Mutating a minibinder against a glutathione S-transferase family protein

A single tryptophan stands out among the valines, leucines and arginines of the binding site on this target, a glutathione S-transferase family protein from Alphaproteobacteria. Its partner was a helical minibinder of 77 residues. All structures and binding outcomes described here were computed, and none was measured.

Target sequence: MIKLYGVPQSRAMRCLWMVGETGQPYEMIPVAIDNGKIADAELLRVNPNNKMPALVDGDVRVFESMAINIYLAEKYAPAMKAASPAEAGTIAQWTLWVATEVEQAVMDWATHAVLRPADQRDATIAATAKAKIDRALGILDSALKGRDWLVGSRFTVADVNVASVCYRLLVYPDLAKFPNVKRWFDACWARPAAQHARKLREG

Starting binder: SEDEEQNLIDAAQAKGIDYVREKHKDDGKDLYAGNFDEEQIREAVEMALEVAKQEGIELTPDEMERELRRFMAILSG

The predicted pose of the binder on its target:
């Protein structure tokens, strides 16, 4: 039985999407919070960083949302896992790339371009974040030229990992300037499992 | 296009949110997209409807409220 620690309104949504792609039964374990801090002994035994999401599957324990997704593909989604060492390297490449080159820029953009009150926004942070996002989208757009998916010729866990980290870019004004990304991103989020994960997160 | 229309709706919603924050800035609360009360939601919707109409987009108040809540949910959390 797959146990996913977290709530839909967190990075756990990335894993709600991937478990939906597997078709496997799962239980979502809400994380206990005390005085605004995670205070959950079971979570701490699975993830020593005391963060969500985390996964338990029998005697298997994995933390990091995108590592959880790779595990779920390997065990439960044979069409979505690496078919060769080359594909395994490329899946890891995109997973690490989106974590290190994209994720913080997306958060900085959302925070300083939209979420904070106008008088509390830092225009330099917002502009820097936008430039980093546009550079990353350019790299992704070139990689997707003439391709439906990031790895091989089919939908894989790399697509889930990259698209789910970019979730907030669903409302990014300049996304359509990157037509291969736009086509790919729309195809990713149109999937029934992605739609279900969004429903759980968004209401 | 549908993408251009959605971008204009999203921009109108951002302006509606900023309007509410400015209107209530002296009330002693830090407002962000996730903590508006129902009156503040209505105020943001009314402003977003006005902004969208200037761009030739007309939604009902209920349609704009659904779009606003979607926009806020995507960006928050």

In the starting model, the binder's third helix laid Phe71, Ile74 and Leu75 across a largely nonpolar stretch of the target, with Leu75 reaching that tryptophan, Trp109. From the first helix, binder Asp3 and Asp18 formed salt bridges with target Lys182 and Arg121, respectively. Each mutant was made from the current lead, initially this starting binder, and compared with it.

The mutation p.Gln13Val was predicted to strengthen binding. Neither side chain at this position in the binder's first helix touched the target consistently, although binder Leu75 gained a nonpolar contact with target Arg168. Any benefit was presumably indirect, perhaps a small change in how the helices settled. This mutant became the current lead.

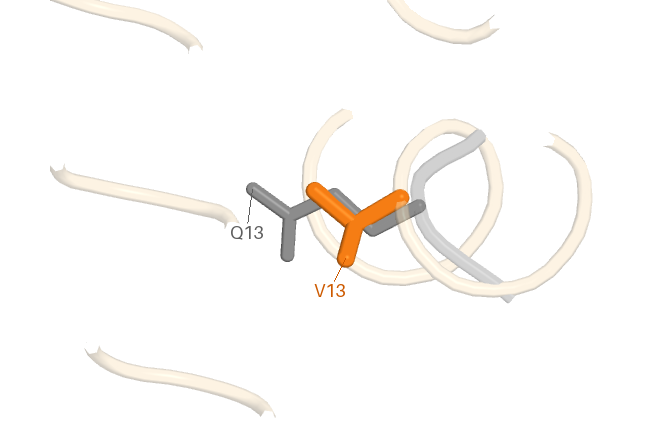
Close-up of p.Gln13Val, with the old side chain gray and the new one orange; target residues, blue in these close-ups, are too distant to appear here. Throughout, dashed lines are the polar contacts of just the one model drawn; some don't hold up in repeat predictions, and the text doesn't count them.

With p.Asp18His + p.Arg21Lys + p.Phe71Lys + p.Ser76Thr, the design scored far below the current lead, and no reliable bound arrangement emerged. Binder Asp18 had paired with target Arg121, while binder Arg21 and Ser76 had made hydrogen bonds involving backbone atoms. Binder Phe71 had covered target Val114 and Val171, where a charged lysine would probably fit poorly, but the mutations could not be judged separately.

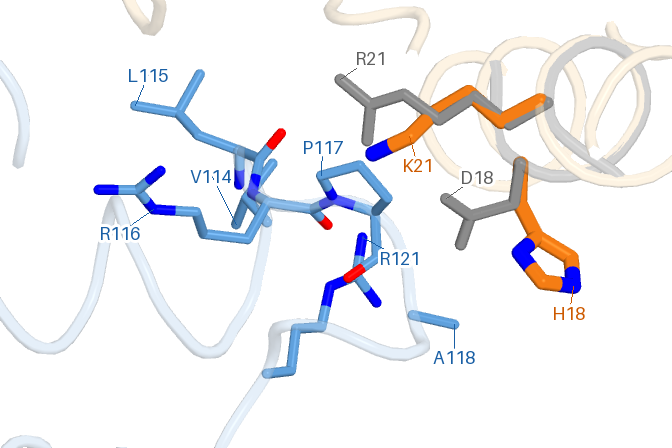
The p.Arg21Lys and p.Asp18His mutations laid onto the earlier design's pose, beside target Val114, Leu115, Arg116 and Arg121.

The modelled interaction got weaker with p.Arg70Leu. Arg70, in the binder's third helix, had sat near the like charge of target Arg198, whereas leucine rested against target Glu202. Removing an apparent repulsion therefore did not help. One possibility is that a nonpolar side chain suited this charged patch less well than a long, polar one.

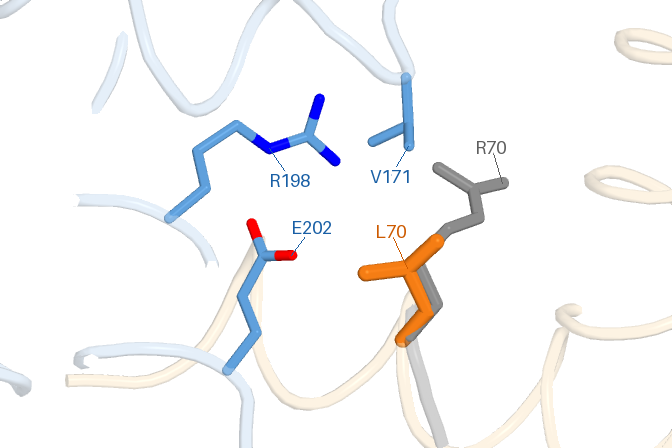
Close-up of p.Arg70Leu with target Val171, Arg198 and Glu202.

The combination p.Asp18Ser + p.Arg21Met + p.Phe71Tyr + p.Leu75Asn was predicted to be severely damaging, and the binder could not be placed with confidence. Its Leu75 had nestled among target Trp109, Val114, Leu115, Arg168 and Val171, so a small polar amide was a plausible liability. The mutant also removed the acid facing target Arg121, changed a side chain that bonded to the target's backbone and added a hydroxyl near the target valines, leaving the blame unresolved.

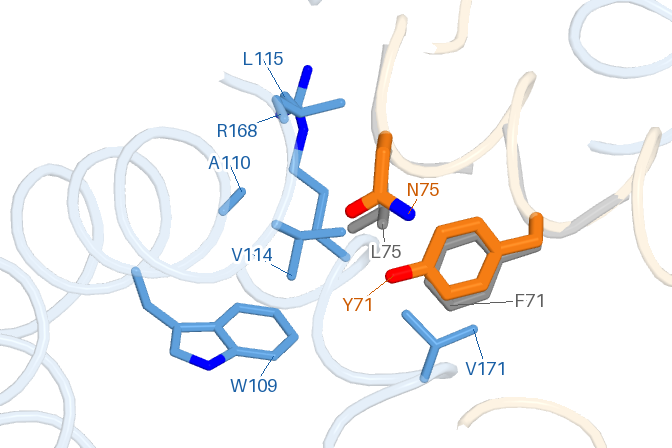
The p.Leu75Asn and p.Phe71Tyr mutations laid onto the earlier design's pose, with target Trp109, Val114, Leu115 and Val171.

The mutant p.Asp18Ser + p.Leu31Gly + p.Ile74Val + p.Leu75Met scored below the current lead. Binder Ser18 lost the salt bridge, and Gly31, in a binder loop, gave up a faint contact with target Pro117. The shorter Val74 no longer reached target Leu170 or Val171, while Met75 kept leucine's neighbors and added target Ala110. The losses may together have outweighed that extra reach.

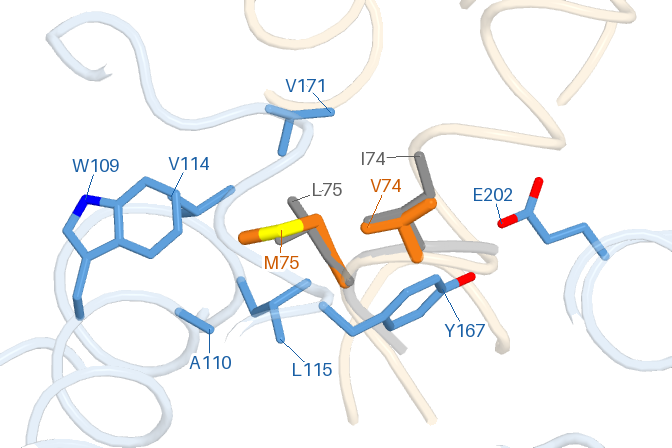
Close-up of p.Leu75Met and p.Ile74Val with target Trp109, Ala110, Leu115, Tyr167 and Val171.

On its own, p.Asp18Gly was predicted to weaken binding. The salt bridge to target Arg121 disappeared, as did the hydrogen bond from binder Arg21 to the backbone of target Arg116. This suggested that the acid was useful, although glycine could also have loosened the binder's first helix.

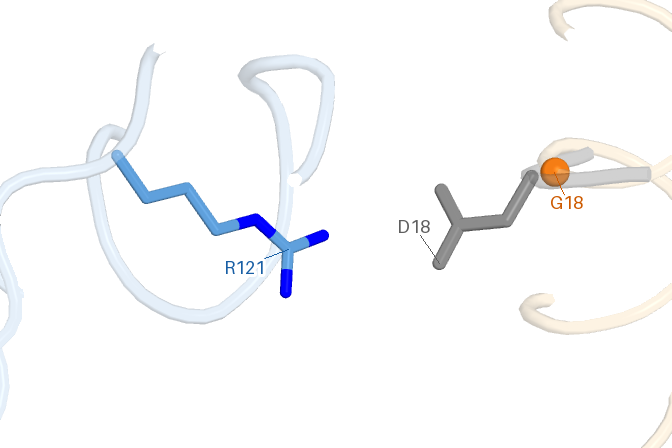
Close-up of p.Asp18Gly with target Arg121.

For p.Arg21Gln, the modelled interaction got stronger. Binder Arg21 had hydrogen-bonded to the backbone of target Val114, Leu115 and Arg116, but close to the positive charge of target Arg121. Neutral glutamine kept the bond to Leu115 and leaned on target Pro117. The binder's loop also engaged further: Tyr32 met target Arg116, and Ala33 touched target Leu115 and formed a backbone-to-backbone hydrogen bond with it. Relief of repulsion and a closer loop fit probably repaid the lost bonds, and the mutation was carried forward.

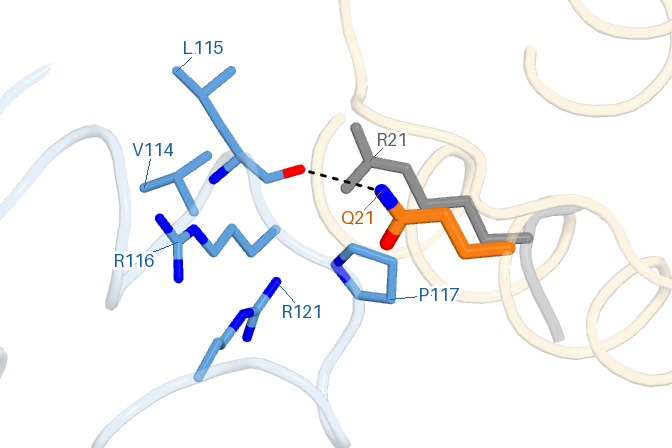
Close-up of p.Arg21Gln with target Val114, Leu115, Arg116, Pro117 and Arg121.

Introducing p.Ile74Asp put the design far below the current lead, with no dependable model of the complex. Binder Ile74 had lain against target Tyr167, Arg168, Leu170 and Val171. Despite the nearby arginines, a carboxylate was probably costly here, because it would have to shed water to occupy a nonpolar hollow.

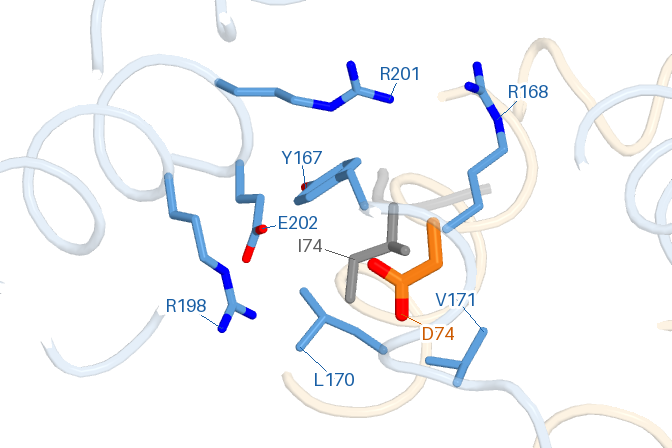
The p.Ile74Asp mutation laid onto the earlier design's pose, among target Tyr167, Arg168, Leu170 and Val171.

The mutation p.Ile74Leu was predicted to weaken binding greatly. Leucine touched the same target residues as isoleucine and kept the backbone hydrogen bond to target Arg201. Binder Ser76 even gained a backbone bond to target Arg168, but binder Leu75 lost touch with target Trp109. These changes hardly explained so large a drop. Isoleucine branches closer to the backbone than leucine does, and the hollow may have required that shape.

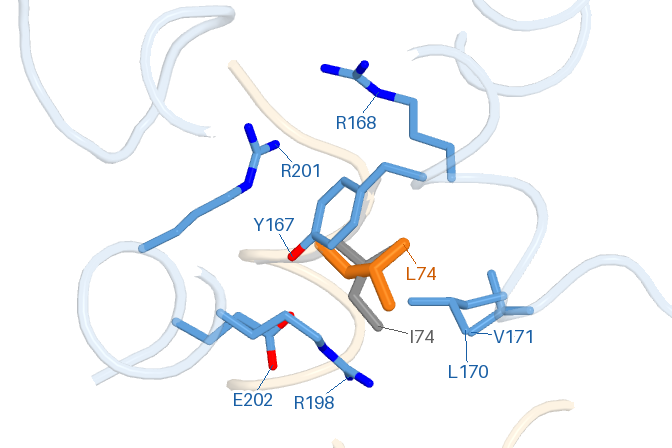
Close-up of p.Ile74Leu with target Tyr167, Arg168, Leu170, Val171 and Arg201.

The set p.Asn7Glu + p.Asp30Asn + p.Ile74Tyr + p.Leu75Phe was predicted to be highly damaging and yielded no trustworthy binding mode. Binder Asn7 had hydrogen-bonded to the backbone of target Pro173, and binder Asp30 to target Gln120. Glutamate cannot donate a hydrogen bond as asparagine does, and the new aromatic rings may have crowded the nonpolar surface. Neither explanation was tested alone.

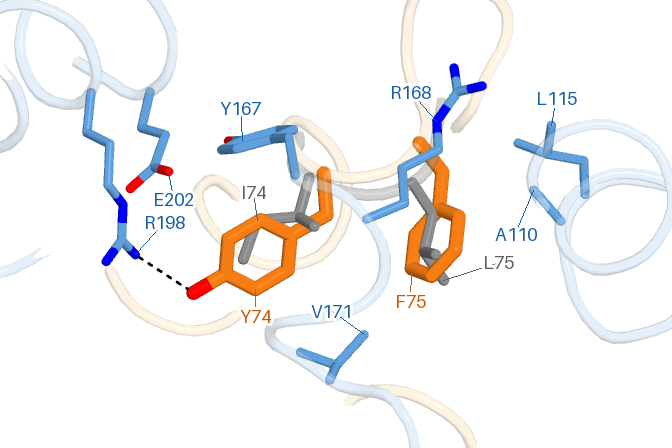
Close-up of p.Leu75Phe and p.Ile74Tyr with target Ala110, Leu115, Tyr167, Arg168 and Val171.

With p.Asp10Ser + p.Ala33Tyr + p.Ile74Leu + p.Leu75Met, the modelled interaction got much weaker. Binder Ser10 still touched target Val171, but Tyr33 lost the backbone bond to target Leu115, and Met75 traded target Val171 for Ala110. Binder Asn7 also let go of target Pro173. Since leucine at binder position 74 had already caused a large drop by itself, the other mutations need not have been responsible.

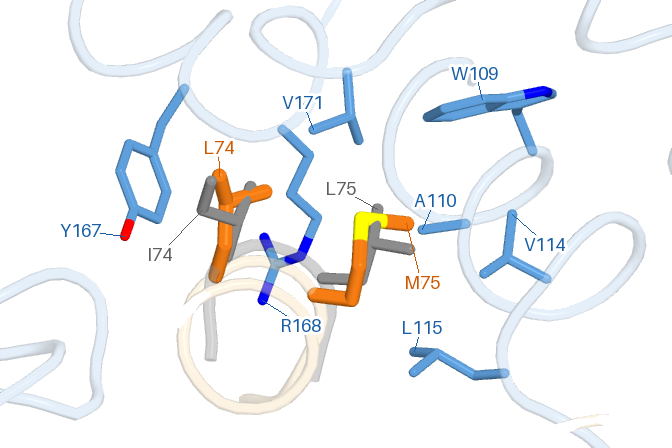
Close-up of p.Ile74Leu and p.Leu75Met with target Trp109, Ala110, Val114, Tyr167 and Val171.

The loop mutation p.Asp30Phe was predicted to be tolerated, scoring about level with the current lead. Binder Asp30's hydrogen bond to target Gln120 gave way to ring contacts with target Arg116, Pro117 and Gln120, while binder Tyr32 lost its contact with Arg116. The exchanges may simply have cancelled, and the mutation was not kept.

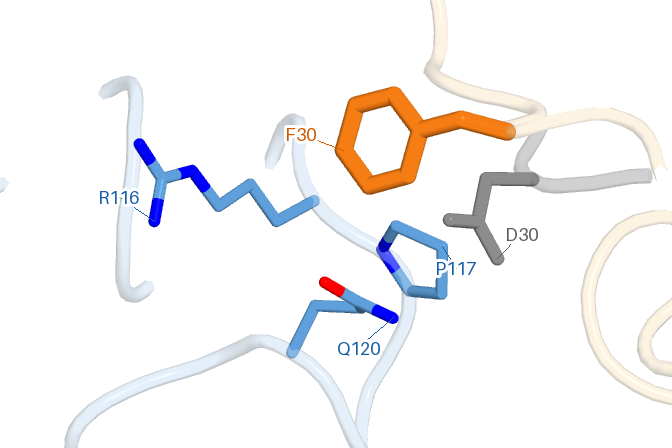
Close-up of p.Asp30Phe with target Arg116, Pro117 and Gln120.

The combination p.Gln21Arg + p.Ala33Asp + p.Pro61Tyr + p.Ser76Gln was predicted to weaken binding. Binder Arg21 again brought positive charge near target Arg121, Asp33 lost alanine's hold on target Leu115, and binder Leu75 slipped from target Trp109. Binder Gln76 swapped a Leu115 contact for backbone bonds to target Arg168 and Arg201, while position 61 stayed clear of the target. The result agreed with the earlier preference for Gln21 without isolating it.

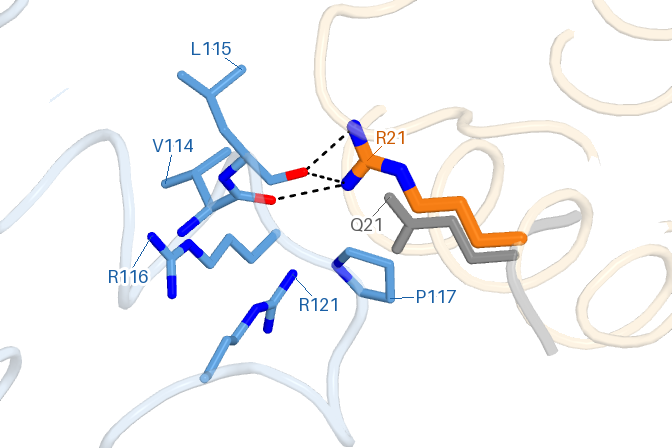
Close-up of p.Gln21Arg with target Val114, Leu115, Arg116, Pro117 and Arg121.

The mutant p.Asp10Gln + p.Tyr32Ile + p.Ala33Ser + p.Leu75Ile scored below the current lead. Binder Gln10 stayed on target Val171, but Ile32 and Ser33 both lost target Leu115. Binder Ile75 gained target Ala110 while giving up side-chain contact with Arg168 and Val171. Hydrogen bonds to target Pro173 and Arg201 also went, suggesting a loosening spread across the interface.

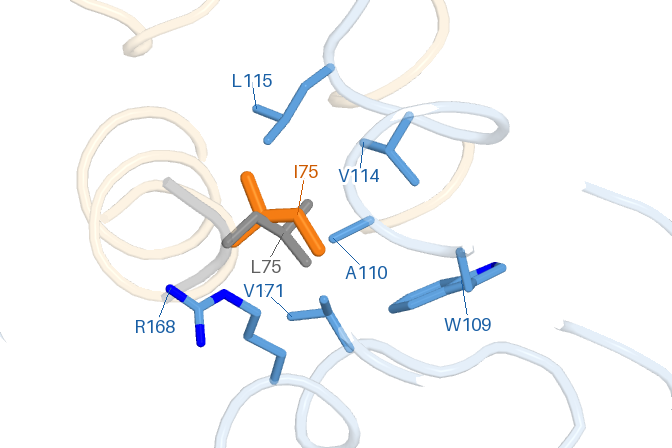
Close-up of p.Leu75Ile with target Trp109, Ala110, Val114, Leu115, Arg168 and Val171.

Taken alone, p.Tyr32Ile left predicted binding essentially unchanged. Binder Tyr32 had spanned target Leu115 and Arg116, whereas isoleucine met only Leu115, and binder Asp10 drifted off target Val171. An aromatic ring thus seemed dispensable, and the preceding mutant's decline more likely involved its other mutations. The current lead was retained.

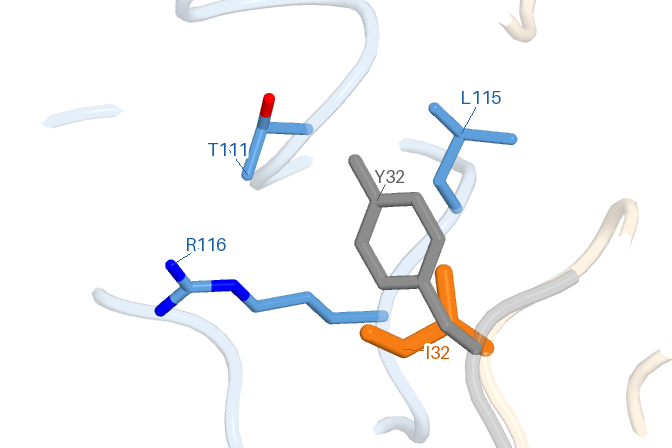
Close-up of p.Tyr32Ile with target Thr111, Leu115 and Arg116.

The mutation p.Leu75Arg was predicted to be severely damaging, with no convincing bound structure. It put a long, charged side chain where binder Leu75 had met target Trp109, Val114, Leu115 and Val171. Burying that charge beside target Arg168 was probably unfavorable, in keeping with a need for a nonpolar residue here.

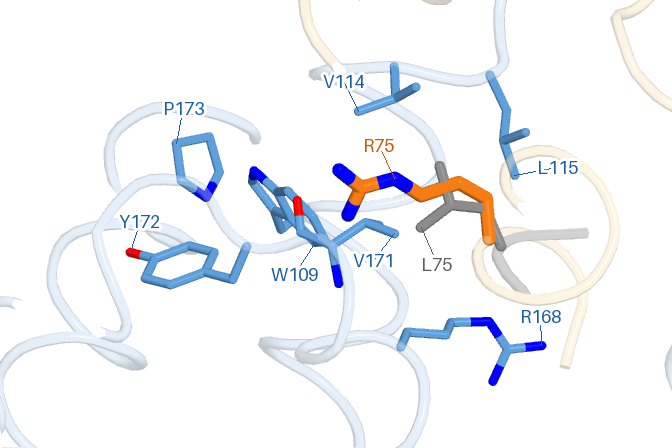
The p.Leu75Arg mutation laid onto the earlier design's pose, with target Trp109, Val114, Leu115, Arg168 and Val171.

The set p.Asp10Asn + p.Leu31Asn + p.Tyr32Phe + p.Val45Thr was predicted to be advantageous and became the current lead. Binder Asn10 remained against target Val171, Asn31 only grazed target Leu115 and Pro117 as leucine had, and Phe32 kept tyrosine's partners. Thr45, in the binder's second helix, made no lasting contact. The unchanged contacts did not explain the gain, though removing a charge beside the target valine may have contributed.

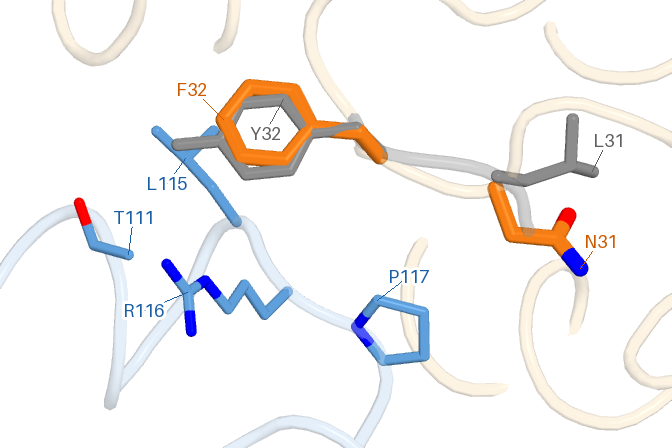
Close-up of p.Tyr32Phe and p.Leu31Asn with target Thr111, Leu115, Arg116 and Pro117.

The reversion p.Phe32Tyr scored about the same as the current lead, which kept its phenylalanine. Both rings lay against target Leu115 and Arg116. The hydroxyl appeared to matter little, so the preceding gain probably came from one or more of the mutations at binder positions 10, 31 and 45.

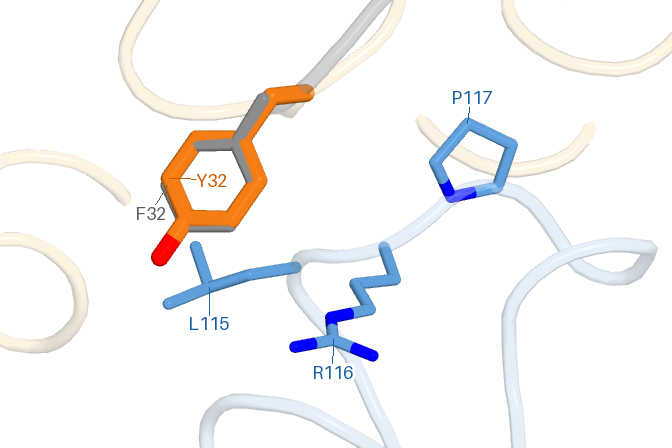
Close-up of p.Phe32Tyr with target Leu115, Arg116 and Pro117.

The best design overall carried p.Asp10Asn + p.Gln13Val + p.Arg21Gln + p.Leu31Asn + p.Tyr32Phe + p.Val45Thr. It scored far above the starting binder in predicted binding, and its interface was modelled with confidence.

Final binder: SEDEEQNLINAAVAKGIDYVQEKHKDDGKDNFAGNFDEEQIREATEMALEVAKQEGIELTPDEMERELRRFMAILSG

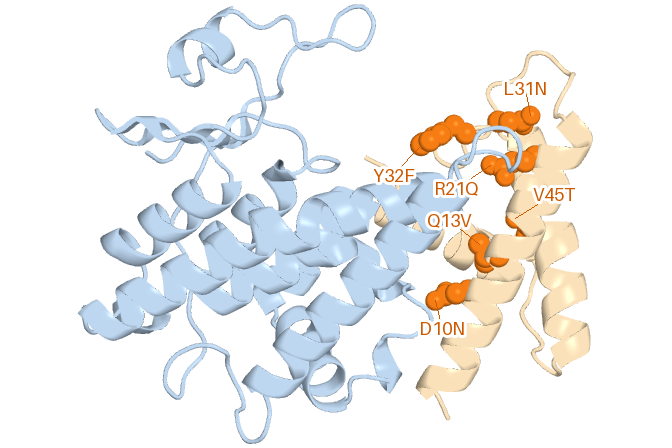
The whole final complex, with the target pale blue, the binder pale orange and the side chains that differ from the start as orange spheres.

The predictions favored a nonpolar anchor on the binder's third helix: Ile74 against target Tyr167, Arg168, Leu170 and Val171, and Leu75 against target Trp109, Val114 and Leu115. Phe71 lay alongside, though it was never mutated alone. Aspartate at position 74 and arginine at 75 were strongly disfavored, and so was leucine at 74, suggesting that shape counted as well as hydrophobicity.

Around that anchor, the predictions favored an acidic Asp18 facing target Arg121, a neutral hydrogen-bonding Gln21 at the backbone of target Leu115, and Arg70 over leucine. Val13 was preferred to glutamine despite lying outside the interface. Small Ala33 sat against target Leu115, and every replacement occurred in a poorer mutant, though always with other mutations. Binder positions 30 and 32 were more permissive. The changes to avoid, by these predictions, were charging or reshaping the anchor, removing the acid opposite target Arg121 and placing an arginine at position 21 close to that same positive charge.